# Mutations at the interface of an antibody Fv with mercuric reductase

The target was bacterial mercuric reductase (Hg(II) reductase), possibly represented here by a single domain.

Target sequence: MTIELTVSGMSCGGCAASLQKALLAQPAVSTASVDFASSKAVIESELSKAELIALIEAKGFSAS

Starting Fv: VH: QVQLVQSGAEVKKPGASVKVSCKAFGYTFTKNVLHWVRQAPGQGLEWVGWIDPETGVTNYAQKFQGRVTMTRDTSISTAYMELSRLRSDDTAVYYCARVDAERAVIDIWGQGTMVTVSS VL: DIQMTQSPSSVSASVGDRVTIACRASESVDKYLNWYQQRPGKAPQLLIYAADKLESGVPSRFSGSGSGTDFTLTINSLQPEDFATYYCQQDYDIPLTFGGGTKLEIK

This is the structural model for those sequences.
Amino acid sequence: MTIELTVSGMSCGGCAASLQKALLAQPAVSTASVDFASSKAVIESELSKAELIALIEAKGFSAS
Amino acid sequence: QVQLVQSGAEVKKPGASVKVSCKAFGYTFTKNVLHWVRQAPGQGLEWVGWIDPETGVTNYAQKFQGRVTMTRDTSISTAYMELSRLRSDDTAVYYCARVDAERAVIDIWGQGTMVTVSS
Amino acid sequence: DIQMTQSPSSVSASVGDRVTIACRASESVDKYLNWYQQRPGKAPQLLIYAADKLESGVPSRFSGSGSGTDFTLTINSLQPEDFATYYCQQDYDIPLTFGGGTKLEIK
Repeated sequence: MTIELTVSGMSCGGCAASLQKALLAQPAVSTASVDFASSKAVIESELSKAELIALIEAKGFSAS
Repeated sequence: QVQLVQSGAEVKKPGASVKVSCKAFGYTFTKNVLHWVRQAPGQGLEWVGWIDPETGVTNYAQKFQGRVTMTRDTSISTAYMELSRLRSDDTAVYYCARVDAERAVIDIWGQGTMVTVSS
Repeated sequence: DIQMTQSPSSVSASVGDRVTIACRASESVDKYLNWYQQRPGKAPQLLIYAADKLESGVPSRFSGSGSGTDFTLTINSLQPEDFATYYCQQDYDIPLTFGGGTKLEIK
């Protein structure tokens, strides 16, 4: 299942890359794409929207 | 032309609060994340946190959680950092700094605000 | 958190010398490493971003290199105005972290 989230707080040059890496490290995540310019994360996983938001917030960002 | 102008020096007693302002000039204030960074006298640079002025979303360094509040007023292109329950080791110059939206790097710093905490 | 270790903590050099400053990250920051110059009593100023890209208006005697964990700032032909403290800073991940600084003193 693919979920698109808007991510707030892209505050650093590596923010998109480091968030993408953290998402892909999750076993339930198949693909993840994080883009600084659009502030979007597109995630294919077995996780719910709420679970994905919790992961992103654990990295210090906000998602919706 | 792009410039961050901070409020003047503050002298505070232990236990008080301080609120530092940072006014943006020469760019669209809401398009750039702002960081706050401090520097104790003779010491290095320490990250305090950031605010996204468009959304008001913040992220604070763990050591400041519960004592720092970052806000903004978009109508006057101004960000604020408030630090409460001050102690002597909070004595530092406090900088606001802008993240360039294209390169995603801090490229512009305010002039700094000296906060002195003394009994 | 990613710790940044900077060396040396100070260096004394003459005008015209070549100076090299090292910065090591505790884990890979890819190329997300910036260098700042801070003159006494002034705010830091961006010199180098993305490990090796010169900020506009920065003299070509400044250069940066490295990726992953090991980074270097080089100043060729040191000038009197280069007397300052230099900080590396990673922006790969939050919290942003800085090296401890290198104070460059001119003999």

All structures and binding outcomes described here were computed, and none was measured.

## The light chain at the Cys12–Gly14 loop

The first design carried L:Tyr32→Thr/L:Asp93→Ser and was predicted to underperform the running best, then the starting Fv. (H: and L: mark the heavy and light chains, each numbered sequentially; target residues have no prefix.) L:Tyr32, in CDR-L1, had rested against Gly13, Gly14 and Ala17, while L:Asp93, in CDR-L3, had formed a salt bridge with Lys59. The mutant could not be placed reliably on the target, and the loss of either the ring or the charge may have been responsible.

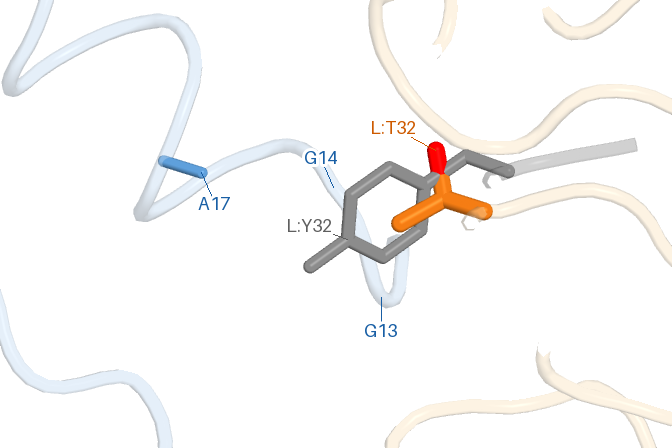
L:Tyr32→Thr beside Gly13, Gly14 and Ala17, with the old side chain in gray, the new one in orange and target residues in blue. The close-ups each come from a single predicted structure, whose polar contacts are dashed; the text follows the consensus of the predictions, so the two can differ.

With L:Tyr32→Asn alone, the modelled complex seemed more loosely bound, and its geometry was uncertain. Glycines leave their backbone exposed, offering a flat surface that an aromatic ring can cover. The shorter, polar asparagine probably covered it poorly.

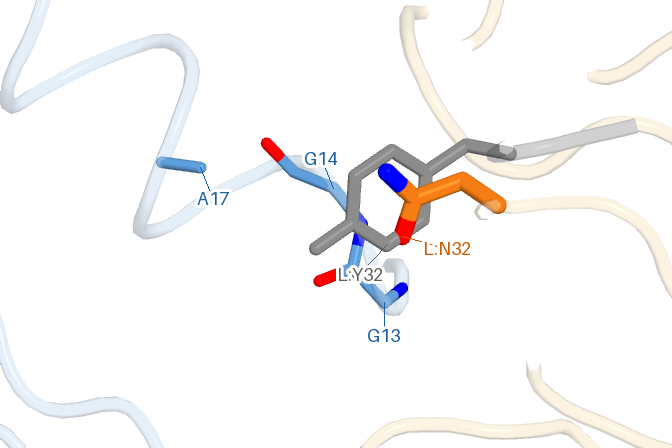
L:Tyr32→Asn beside Gly13, Gly14 and Ala17.

For H:Val33→Gln/L:Asp91→Ser, predicted binding worsened. H:Val33, in CDR-H1, had touched Ser11. L:Asp91, in CDR-L3, had lain against Cys12 and formed main-chain hydrogen bonds with Gly13 and Gly14, while its side chain also bonded to the Gly13 backbone. Glutamine may have crowded Ser11, or serine may have supported the loop less well, but no dependable pose was available to distinguish these possibilities.

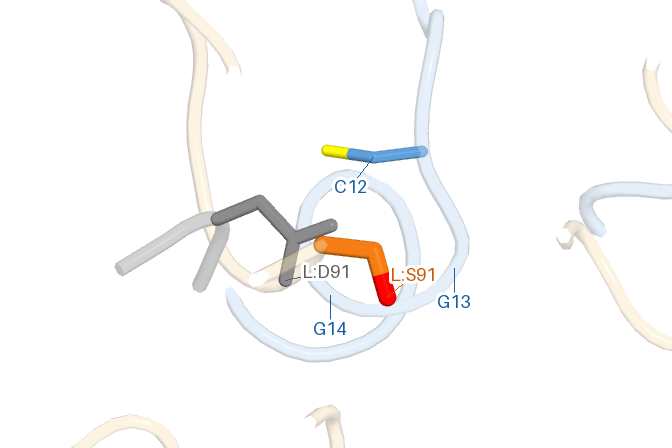
L:Asp91→Ser with Cys12, Gly13 and Gly14.

L:Tyr32→Phe/L:Asp91→Leu yielded a binder expected to grip the target less firmly than the running best. Phenylalanine kept the ring that had covered the glycines and lacked only the hydroxyl, whereas leucine put a branched hydrocarbon where aspartate had met polar backbone. The latter was the more drastic chemical change, although the pose was unresolved and neither mutation was tested alone.

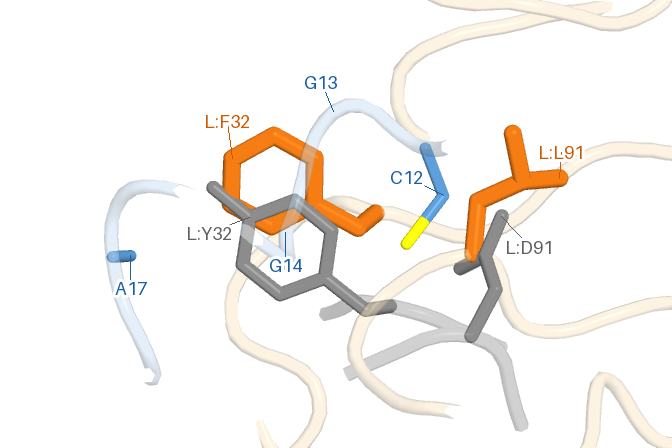
L:Tyr32→Phe/L:Asp91→Leu with Cys12, Gly13, Gly14 and Ala17.

## Both chains around Ser11, Gly13 and Phe36

The model suggested that H:Ala104→Met/L:Leu96→Tyr hindered recognition of the target. H:Ala104, in CDR-H3, had contacted Phe36 and shared a main-chain hydrogen bond with Gly13, while L:Leu96, in CDR-L3, had only grazed Cys12. Both replacements added bulk near the same target loop, so crowding was plausible, though the mutant gave no trustworthy structure to confirm it.

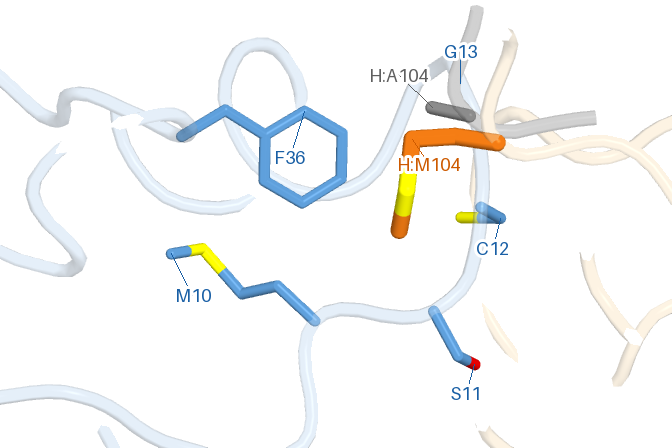
H:Ala104→Met with the Met10–Gly13 segment and Phe36.

The design carrying H:Ala104→Glu roughly matched the running best in predicted binding and was not retained. Glutamate preserved both the Gly13 hydrogen bond and the Phe36 contact. The bond belonged to the main chain, and the methylene groups of glutamate can lie against a ring, which may explain why a longer, charged residue was tolerated.

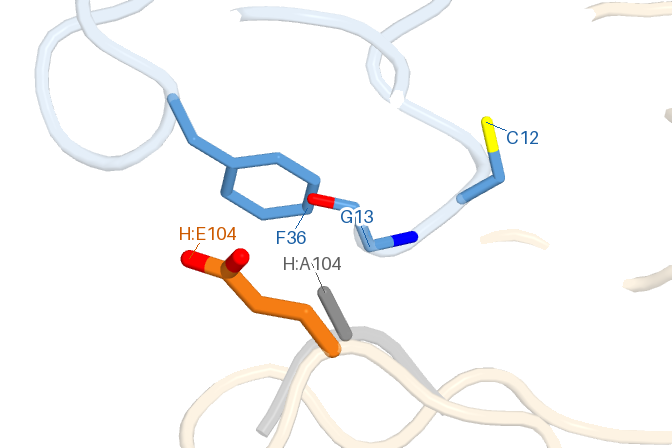
H:Ala104→Glu with Cys12, Gly13 and Phe36.

With L:Tyr32→Arg, the computed complex seemed more loosely bound, and no clear binding mode emerged. Arginine is long enough to reach Gly13, Gly14 and Ala17, but it is flexible and charged. Together with the asparagine result, this suggested that the patch preferred a rigid aromatic face.

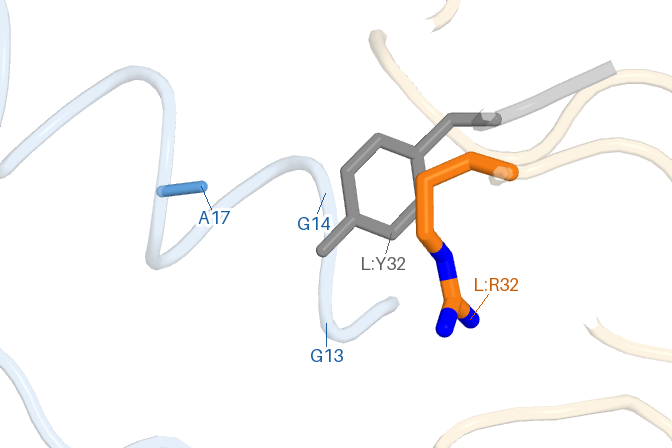
L:Tyr32→Arg beside Gly13, Gly14 and Ala17.

In the case of H:His35→Gly, predicted binding held about level, and the starting Fv remained the running best. This CDR-H1 histidine had touched Ser11 and hydrogen-bonded to its backbone, whereas glycine made no lasting contact. Elsewhere, L:Ile94 settled against Gly60 and Phe61, and L:Leu96 against Cys12, so light-chain packing may have offset the loss.

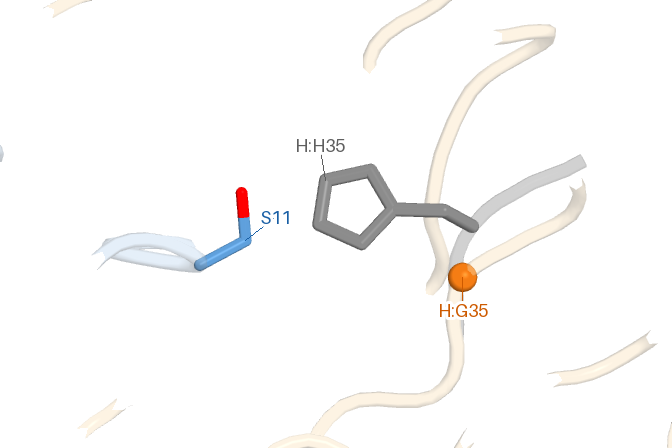
H:His35→Gly beside Ser11.

## The surface around Cys15, Gly60 and Phe61

L:Ile94→Tyr yielded a binder predicted to grip the target more firmly, and it became the running best. Isoleucine at this CDR-L3 position had only brushed Ser11, Cys12 and Cys15. Tyrosine packed against Cys15, Gly60 and Phe61 and hydrogen-bonded to the Gly9 backbone, so the gain probably came from a ring that filled the nonpolar surface while its hydroxyl found a polar partner. H:Ala104 and L:Leu96 also gained packing against Cys12, as did L:Tyr92 against Gly14. In exchange, Ser11 lost its packing with H:His35 and both its packing and hydrogen bond with H:Trp50.

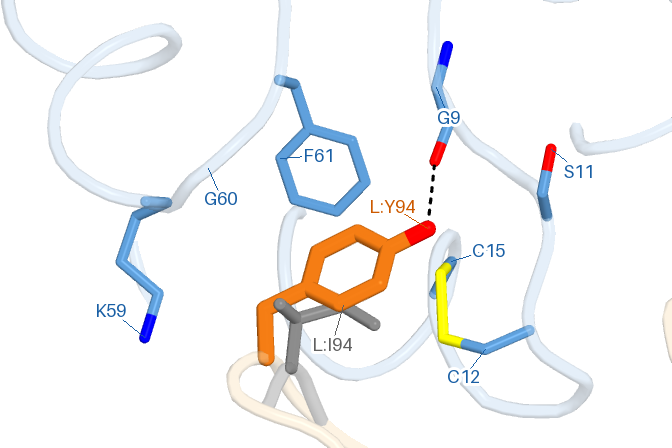
L:Ile94→Tyr with Gly9, Ser11, Cys12, Cys15, Gly60 and Phe61.

The model suggested that L:Lys31→Asn/L:Tyr94→Ser greatly hindered recognition. L:Lys31, in CDR-L1, had made no persistent contact with the target, whereas serine at L:94 was too short to be expected to span the surface between Gly9 and Phe61. Loss of the tyrosine was therefore the likelier cause, although the mutations came together and the resulting pose was unreliable.

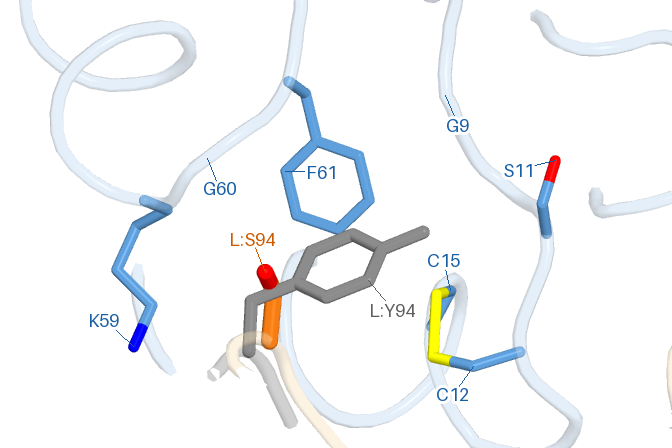
L:Tyr94→Ser, laid onto the earlier design's pose, with Gly9, Cys15, Gly60 and Phe61.

The design carrying L:Tyr94→Val/L:Leu96→Met fell far below the running best in predicted binding. Valine offered neither the ring nor the hydroxyl that had bonded to Gly9, and methionine replaced a leucine that now lay against Cys12. The complex could not be modelled with confidence, and the share of each mutation remained unknown.

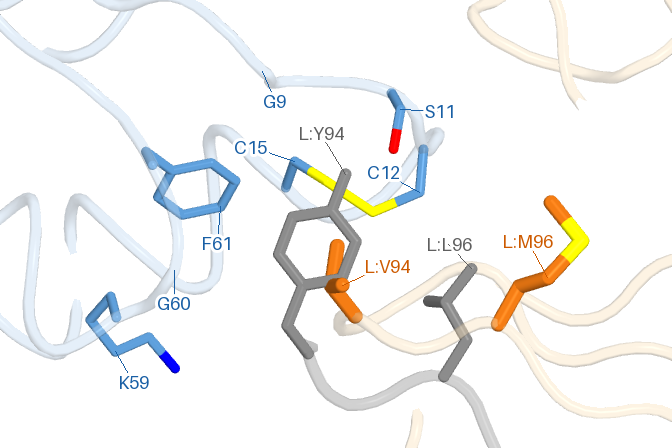
L:Tyr94→Val/L:Leu96→Met with Gly9, Cys12, Cys15, Gly60 and Phe61.

With H:Asn59→Thr/H:Ala104→Ile, the modelled complex seemed about as tightly bound, and neither mutation was kept. In CDR-H2, threonine reproduced the packing of asparagine against Gly60 and its hydrogen bond to that residue's backbone, as another small polar residue might. Isoleucine retained the contacts of alanine and added packing against Ser11 and Gly13, but this extra contact brought no evident benefit to the pair.

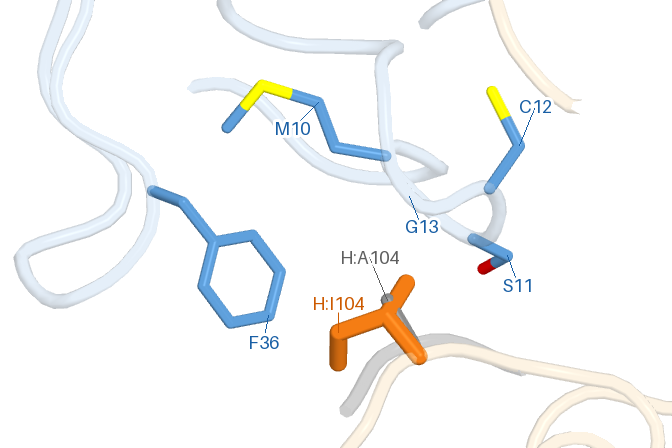
H:Ala104→Ile with the Met10–Gly13 segment and Phe36.

For L:Tyr94→Leu alone, predicted binding worsened. Leucine lost the Gly9 hydrogen bond and only skimmed Ser11, Gly60 and Phe61. H:His35 and H:Trp50 recovered their earlier Ser11 contacts, while packing was lost between H:Ala104 and Cys12, L:Tyr92 and Gly14, and L:Asp93 and Ser18. This partial return to the starting arrangement implied that hydrophobicity alone could not replace the reach and hydrogen bonding of tyrosine.

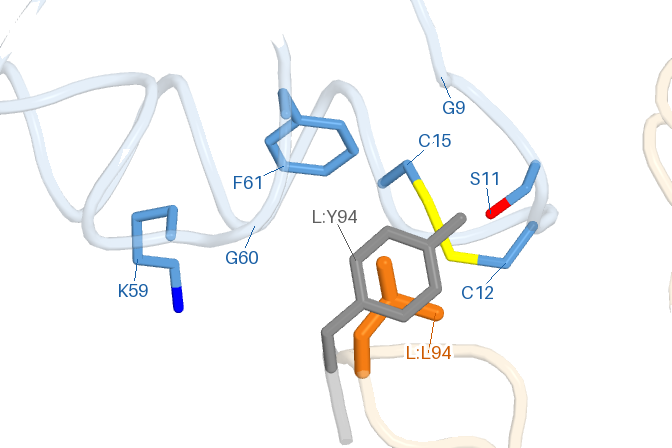
L:Tyr94→Leu with Gly9, Ser11, Cys15, Gly60 and Phe61.

## Along the Gly9–Gly14 backbone

H:Val33→Tyr/H:Ala104→Leu yielded a binder expected to grip the target more firmly, and both mutations joined L:Tyr94 in the running best. H:Tyr33 kept the Ser11 contact and extended to Gly9, resting against it and hydrogen-bonding to its backbone. H:Leu104 engaged Cys12, Gly13 and Phe36 as alanine had, while H:Val99 lost contact with Ser11. The new interactions belonged to the tyrosine, but leucine may also have filled its site better, so neither could be credited alone.

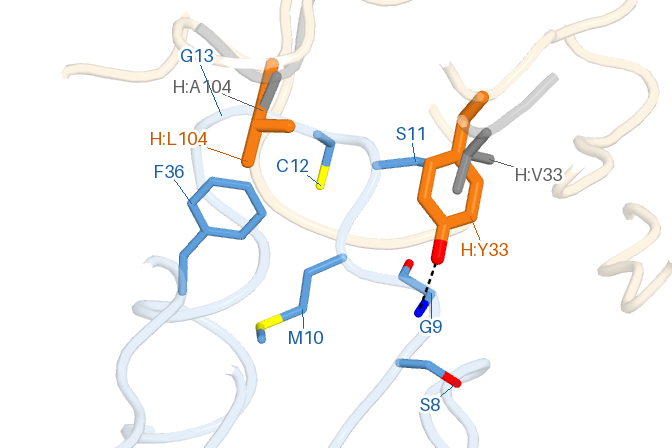
H:Val33→Tyr/H:Ala104→Leu with the Ser8–Gly13 segment and Phe36.

The model suggested that L:Asp91→Asn enhanced recognition, and this design became the running best. Asparagine kept the Cys12 packing and the main-chain bonds with Gly13 and Gly14, and H:Leu104 gained packing against Gly13. The side-chain bond to Gly13 disappeared, as did the bond from H:His35 to the Ser11 backbone, so the contacts did not readily explain the gain. One possibility is that a neutral amide cost less to bury against this loop than a carboxylate of similar shape.

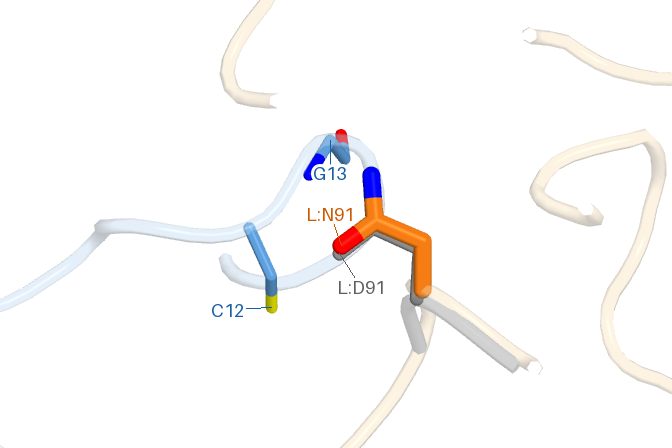
L:Asp91→Asn beside Cys12 and Gly13.

The design carrying L:Asn91→Gln was predicted to underperform the running best by a wide margin. Glutamine made the same contacts with Cys12, Gly13 and Gly14, and only the packing of L:Leu96 against Cys12 was lost. The extra methylene may have strained a close fit, but the contacts did not account for so large a decline.

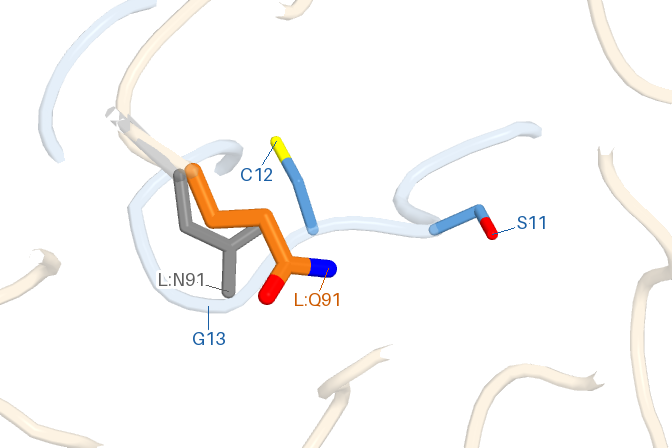
L:Asn91→Gln with Ser11, Cys12 and Gly13.

## The interface as a whole

The best design overall carried H:Val33→Tyr/H:Ala104→Leu/L:Asp91→Asn/L:Ile94→Tyr. It was predicted to bind far better than the starting Fv, and its interface was modelled with confidence.

Final Fv: VH: QVQLVQSGAEVKKPGASVKVSCKAFGYTFTKNYLHWVRQAPGQGLEWVGWIDPETGVTNYAQKFQGRVTMTRDTSISTAYMELSRLRSDDTAVYYCARVDAERLVIDIWGQGTMVTVSS VL: DIQMTQSPSSVSASVGDRVTIACRASESVDKYLNWYQQRPGKAPQLLIYAADKLESGVPSRFSGSGSGTDFTLTINSLQPEDFATYYCQQNYDYPLTFGGGTKLEIK

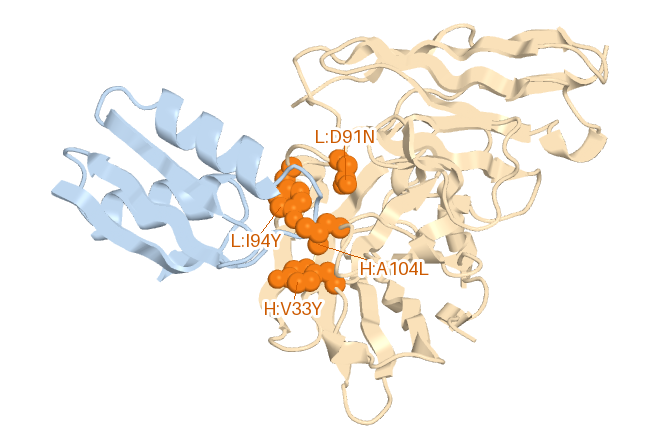
The whole final complex, with the target in pale blue, the binder in pale orange and the side chains that differ from the start as orange spheres.

The predictions favored a binder that surrounded the Gly9–Gly14 loop with aromatic rings and hydrogen bonds to its backbone. The clearest preferences were for tyrosine at L:94, reaching from Gly9 to Cys15 and Phe61, tyrosine at L:32, covering Gly13 and Gly14, and a compact, neutral asparagine at L:91. Tyrosine at H:33 and leucine at H:104 were favored as a pair. H:104 also accepted glutamate or isoleucine with its main-chain bond to Gly13 intact, and H:35 and H:59 each tolerated the replacement tried. The best design retained H:Trp50 against Gly9, L:Tyr92 against Ala17 and Ser18, and the salt bridge from L:Asp93 to Lys59, although none was tested in isolation.

The predictions argued against asparagine or arginine at L:32, small or aliphatic residues at L:94, and lengthening L:91 to glutamine. Serine or leucine at L:91 and replacements of L:Leu96 appeared only in double mutants with poorer predicted binding, so the case against them was less certain.